A binder for human LAMTOR5, a subunit of the Ragulator complex, must reconcile different kinds of chemistry at one site. A largely hydrophobic helical surface lies beside a strand that offers backbone hydrogen bonds, and acidic side chains border both. All structures and binding outcomes described here are predictions, untested by experiment.

Target sequence: MEATLEQHLEDTMKNPSIVGVLCTDSQGLNLGCRGTLSDEHAGVISVLAQQAAKLTSDPTDIPVVCLESDNGNIMIQKHDGITVAVHKMAS

Starting minibinder, 65 residues long: RRRRRRLSVSLVEVFASDGRGIRMRFEDVEMVEEYEDEDGNRVRVFRLRLTINGRTFRVRVIFRN

Here is the predicted structure of the unmutated complex.
């Protein structure tokens, strides 16, 4: 991966349905964010992803968490030790 | 006997990096779908209610394996 994380966050925000993005490490540290998601959300997002994985005992099971809200959905997924949350508006 | 009590699952407390406590609770956890997708992956969908600091959210958790 030659591009910076900040560049990938900016590229993600180019999708017109996406209004926020945030990445955290396994400790809940905010690695970068844009739009509607900010530093204050990093801890909750990280823990939520970790707790959702406990619904199964198989460590190879990778959950996607969908928070339903008035302002669209927040999709959270862990990949390679990085937790990514994306806020998508329905319209 | 109260119906709501049969579905409570767990309480998790998380502290934010700035020291604020976050109280998080998963409730009403239910596996609502289980199927095989077109690529042969096992898909399980859980529905639950998430409470964070007194606010409640509807949540779906999807495992694709």
């Amino acid at each position: 991966m030659e591009a910076t994380l900040e560049q990938h966050l900016e590229d993600t925000m180019k999708n017109p349905s996406i209004v926020g993005v945030l990445c955290t490490d396994s400790q809940g540290l905010n690695l970068g964010c844009r739009g509607t998601l900010s530093d204050e959300h990093a801890g909750v997002i990280s823990v939520l992803a970790q707790q959702a994985a406990k619904l199964t005992s198989d460590p190879t099971d990778i959950p996607v968490v969908c928070l339903e809200s008035d302002n669209g959905n927040i999709m959270i997924q862990k990949h390679d030790g990085i937790t990514v949350a994306v806020h998508k508006m329905a319209s | 006997r109260r119906r709501r009590r049969r579905l409570s699952v767990s309480l998790v407390e998380v502290f934010a990096s700035d020291g604020r406590g976050i109280r998080m609770r998963f409730e009403d956890v239910e596996m609502v779908e289980e199927y095989e997708d077109e690529d042969g992956n096992r898909v399980r969908v859980f529905r639950l209610r998430l409470t964070i600091n007194g606010r409640t959210f509807r949540v779906r958790v999807i495992f694709r394996n």

The first trial swaps binder Phe46 to Arg, Leu50 to Met and Asn65 to Tyr, and the modelled interface deteriorates sharply. In the starting design, which remains the baseline, these residues meet target Leu55, Leu48 and Asp61, respectively. The variant cannot be placed reliably on the target. Putting a charge beside Leu55 is a plausible cost, but the swaps cannot be separated.

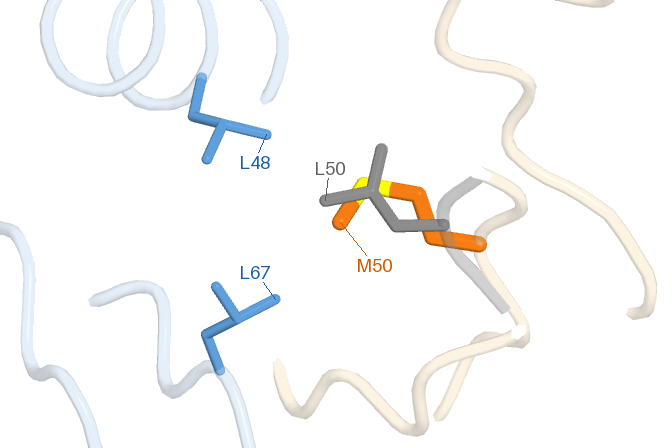
Binder Leu50 to Met beside target Leu48 and Leu67, with the old side chain gray, the new one orange and target residues blue. Dashes in these pictures mark polar contacts in a single prediction; the text follows the consensus of the predictions, so the two can differ.

With binder Val14 to Asn and Arg44 to Tyr, computed binding goes down. Asn14 gives up valine's contact with target Val47, while Tyr44 only grazes target Asp61, losing arginine's salt bridge there and its hydrogen bond to target Thr56. New contacts near the binder's N-terminus apparently do not compensate.

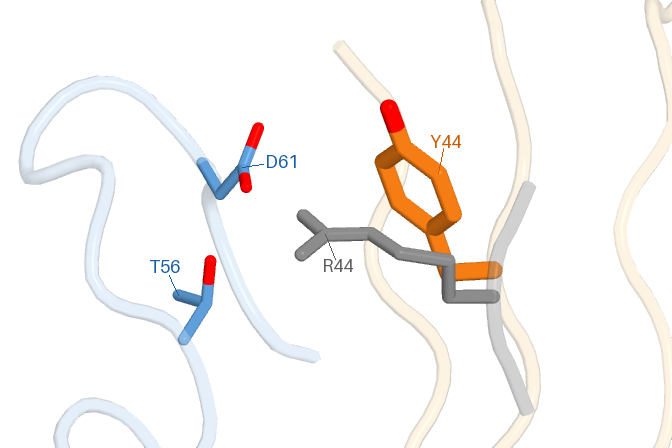
Binder Arg44 to Tyr, with target Thr56 and Asp61.

The design carrying Ser10 to Pro is predicted to bind better and becomes the baseline. Neither residue makes a steady target contact in this comparison, so contacts do not explain the gain. Proline restricts the backbone and may hold this binder loop in a useful shape.

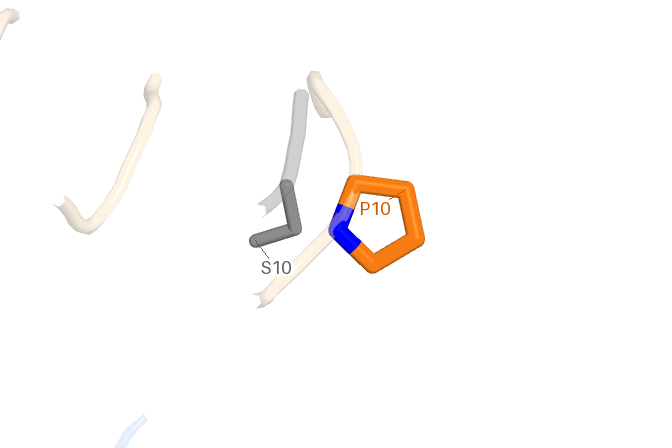
Binder Ser10 to Pro, with no target residue near enough to show.

Swapping binder Val29 to Met and Ile62 to Arg lowers computed binding. Met29 sits more fully against target Leu55, and Arg62 keeps the backbone hydrogen bond to target Val64. However, binder Phe26 loses target Ala52, and binder Val61 loses both Ala52 and Leu55, suggesting that central packing is disturbed.

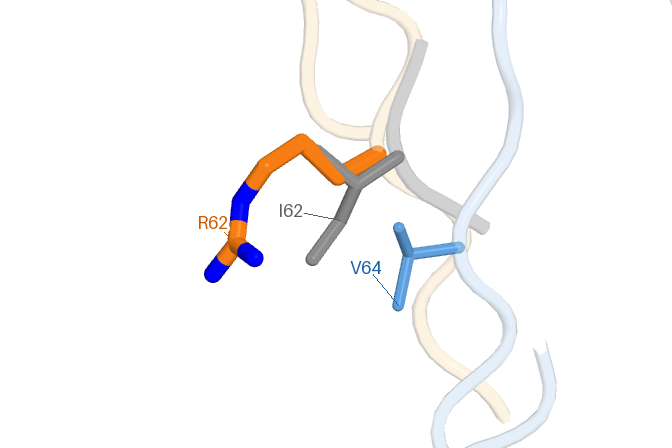
Binder Ile62 to Arg, opposite target Val64.

When binder Val12 to Leu, Asp18 to Asn and Phe26 to Met are combined, the modelled interface deteriorates slightly. Position 12 still meets target Gln51, and position 18 still has no steady partner. Met26 retains target Gln51 and Ala52 but loses Leu48, which the broader aromatic ring may cover more readily.

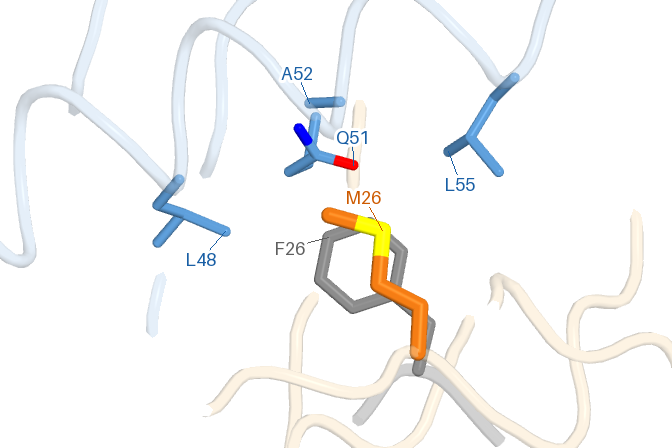
Binder Phe26 to Met among target Leu48, Gln51, Ala52 and Leu55.

A variant with Val14 to Tyr, Leu50 to Val and Asn65 to Trp is predicted to bind worse. Tyr14 and Val50 preserve the contacts with target Val47 and Leu48, respectively. Trp65 rests against target Asp61 without asparagine's hydrogen bond, and binder Arg44 loses its salt bridge to the same residue. Depriving that carboxylate of polar partners may account for the decline.

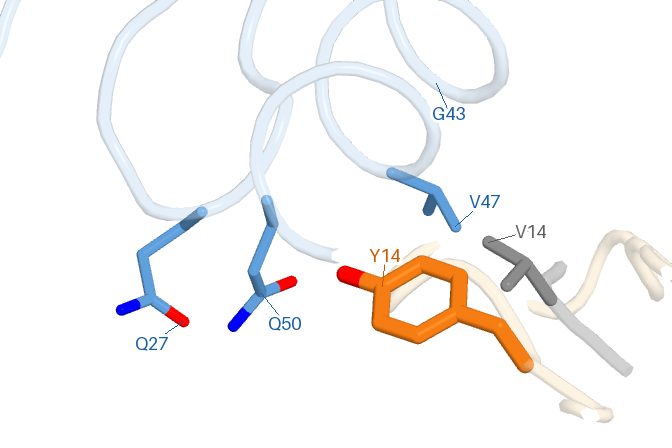
Binder Val14 to Tyr near target Gln27, Gly43, Val47 and Gln50.

The next trial pairs binder Val14 to Phe with Asn41 to Leu, and computed binding goes up slightly, so both enter the baseline. Where valine reaches only target Val47, phenylalanine spreads across Gly43, Val44 and Val47. Glycine's lack of a side chain plausibly leaves room for the ring on this helix. Leu41, like the asparagine before it, has no steady target contact, making Phe14 the likelier, though unproven, contributor.

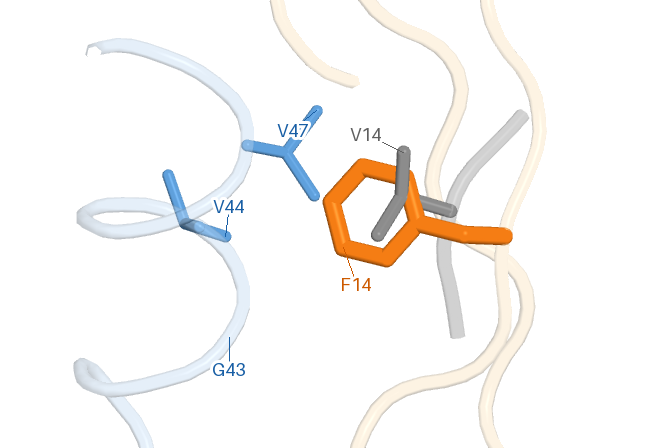
Binder Val14 to Phe, with target Gly43, Val44 and Val47.

With binder Val9 to Leu and Asp18 to Ser, the modelled interface improves, and both swaps are kept. The longer leucine settles against target Gln51 and Leu55, which valine only skims, although binder Ile22 loses target Val44. Position 18 has no steady contact before or after, but removing a negative charge near an acidic site could also help.

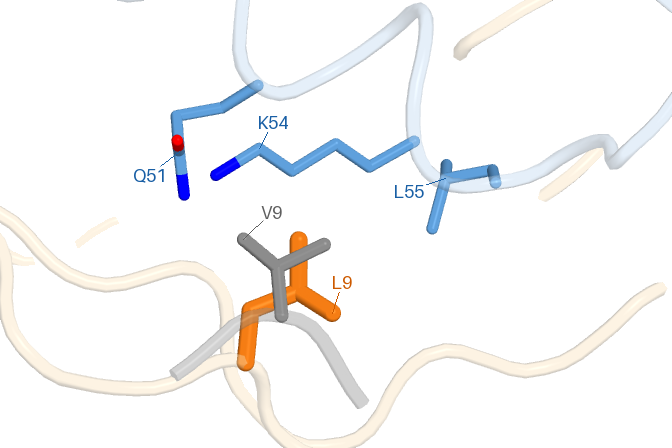
Binder Val9 to Leu beside target Gln51, Lys54 and Leu55.

Binder Arg60 to His and Phe63 to Thr together send computed binding far down. His60 keeps the backbone pairing with target Cys66, but the salt bridge to target Glu68 becomes a hydrogen bond, and binder Arg58 loses its own bridge to Glu68. Thr63 still touches target Thr56 and Pro63, yet no longer reaches Leu55, Asp61 or Ile62. Both charge pairing and nonpolar burial probably suffer.

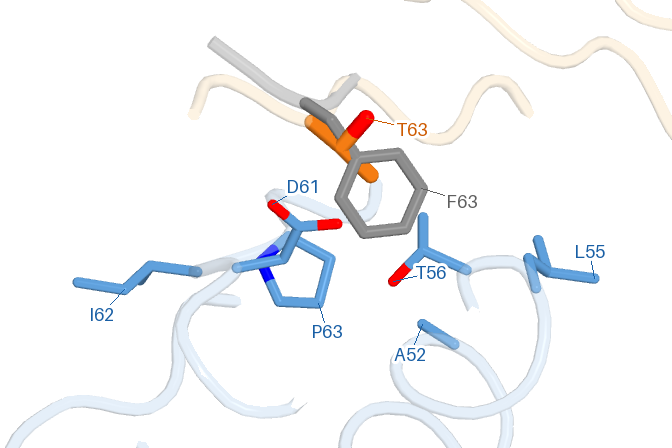
Binder Phe63 to Thr among target Leu55, Thr56, Asp61, Ile62 and Pro63.

After Leu9 to Ile and Arg58 to Lys, the binder is predicted to bind worse. Isoleucine, which branches closer to the backbone, keeps target Gln51 but misses Leu55. Lys58 maintains the backbone hydrogen bond to target Glu68 without the salt bridge, although binder Arg47 gains one there. Since the swaps preserve hydrophobicity and charge, side-chain shape seems to matter at one or both positions.

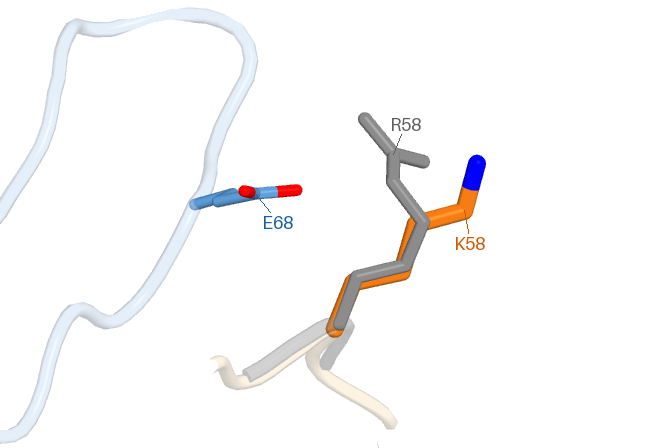
Binder Arg58 to Lys, opposite target Glu68.

Combining binder Ser17 to Ala, Leu48 to Phe and Ile62 to Thr improves the modelled interface, and all three join the baseline. The binder's leucine only brushes target Leu55, whereas Phe48 lies against the target's Leu48, and binder Phe46 gains target Thr56. Ala17 trades a hydrogen bond to target Asp39 for simple contact, while Thr62, a residue well suited to strands, preserves the backbone bond to target Val64. Fuller hydrophobic packing is a reasonable explanation, though no swap is tested alone. The gain comes despite some losses, including binder Arg58's salt bridge to target Glu68.

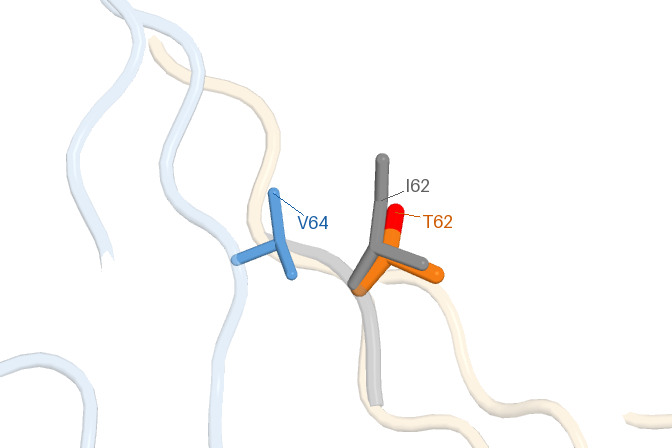
Binder Ile62 to Thr, opposite target Val64.

Binder Ala16 to Ser with Thr51 to Ile leaves computed binding about level, and the baseline stands. Ser16 turns a glancing contact with target Glu40 into a hydrogen bond, while position 51 has no steady partner either way. Salt bridges to target Glu68 appear, but binder Pro10 and Phe57 lose target Gln51 and Ser69, respectively.

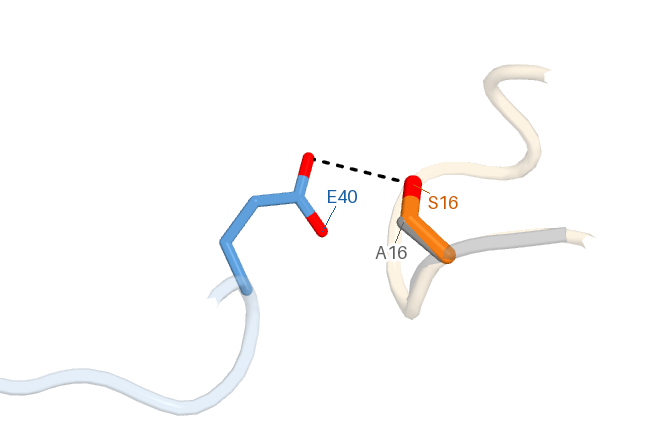
Binder Ala16 to Ser beside target Glu40.

On swapping binder Phe14 to Glu and Arg58 to His, the modelled interface deteriorates severely. Glu14 abandons target Gly43, Val44 and Val47, and nearby binder Leu9, Pro10 and Val12 also lose helix contacts. His58 retains the backbone bond to target Glu68, so the likelier cause is the carboxylate, a poor match for a nonpolar patch.

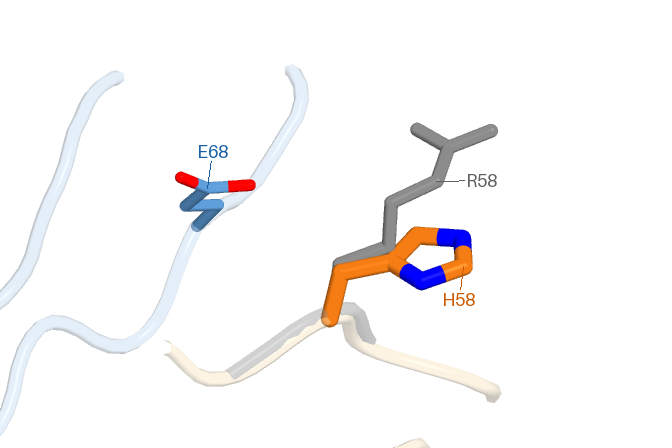
Binder Arg58 to His, opposite target Glu68.

A design with Leu9 to Asn and Phe63 to Asn is predicted to bind far worse. In the baseline, both side chains cover target Leu55, and Phe63 extends over the adjoining loop. No dependable bound arrangement emerges for the variant, so its contacts are unknown, but small polar amides probably cannot replace this hydrophobic cover.

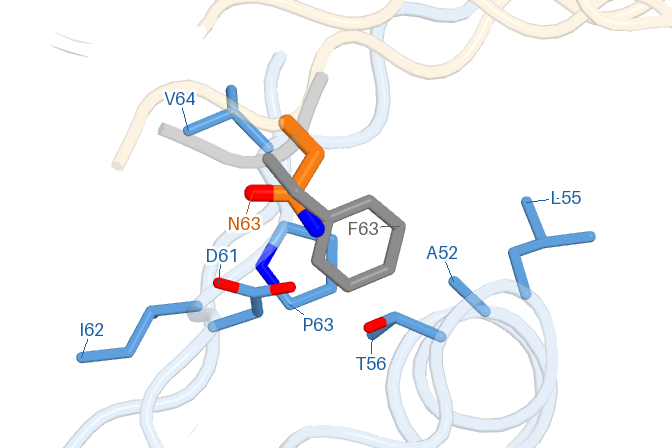
Binder Phe63 to Asn, with target Leu55, Thr56, Asp61, Ile62 and Pro63.

Tried alone, binder Ala16 to Ser leaves the modelled interface about as good as before and is not adopted. The hydrogen bond to target Glu40 forms again, as does a salt bridge from binder Arg47 to target Glu68. Such polar contacts may only repay the cost of displacing water.

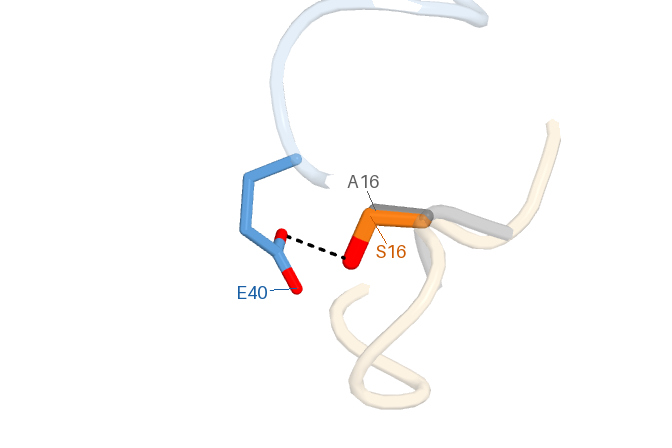
The single swap of binder Ala16 to Ser, with target Glu40.

The best design overall carries Val9 to Leu, Ser10 to Pro, Val14 to Phe, Ser17 to Ala, Asp18 to Ser, Asn41 to Leu, Leu48 to Phe and Ile62 to Thr. It is predicted to bind far better than the start. In its confidently modelled interface, Pro10 touches target Gln51 and Ser18 hydrogen-bonds to target Glu40.

Final sequence: RRRRRRLSLPLVEFFAASGRGIRMRFEDVEMVEEYEDEDGLRVRVFRFRLTINGRTFRVRVTFRN

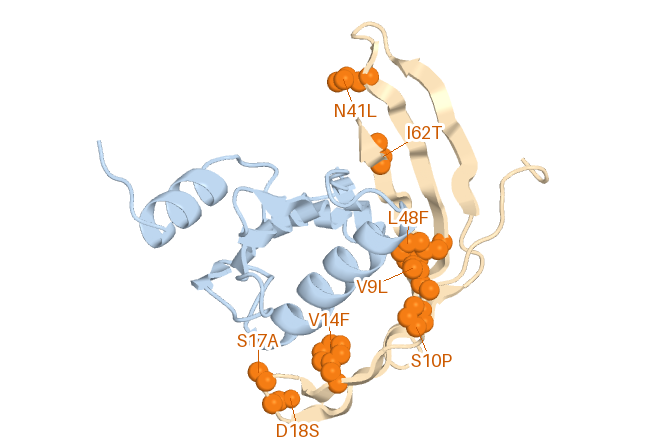
The final complex, with the target pale blue, the binder pale orange and side chains that differ from the start shown as orange spheres.

The predictions favor a binder that pairs with the target's strand while covering its helix with hydrophobic side chains. Binder positions 58, 60 and 62 supply backbone hydrogen bonds to target Glu68, Cys66 and Val64, with arginine at 58 and 60 and threonine at 62 in the best design. Along the helix, the favored arrangement has binder Phe14 over target Gly43, Val44 and Val47, binder Met24, Phe48 and Leu50 against target Leu48, and binder Leu9, Phe46, Val61 and Phe63 around target Leu55. Proline suits the loop at position 10. At the acidic margins, binder Arg44 and Asn65 partner target Asp61, and binder Arg60 bridges to Glu68.

Although most swaps are tested in groups, the predictions argue against polar or charged replacements at binder positions 9, 14, 46 and 63, and against giving up the salt bridges of Arg44 and Arg60. An extra peripheral hydrogen bond, as at position 16, need not raise computed binding.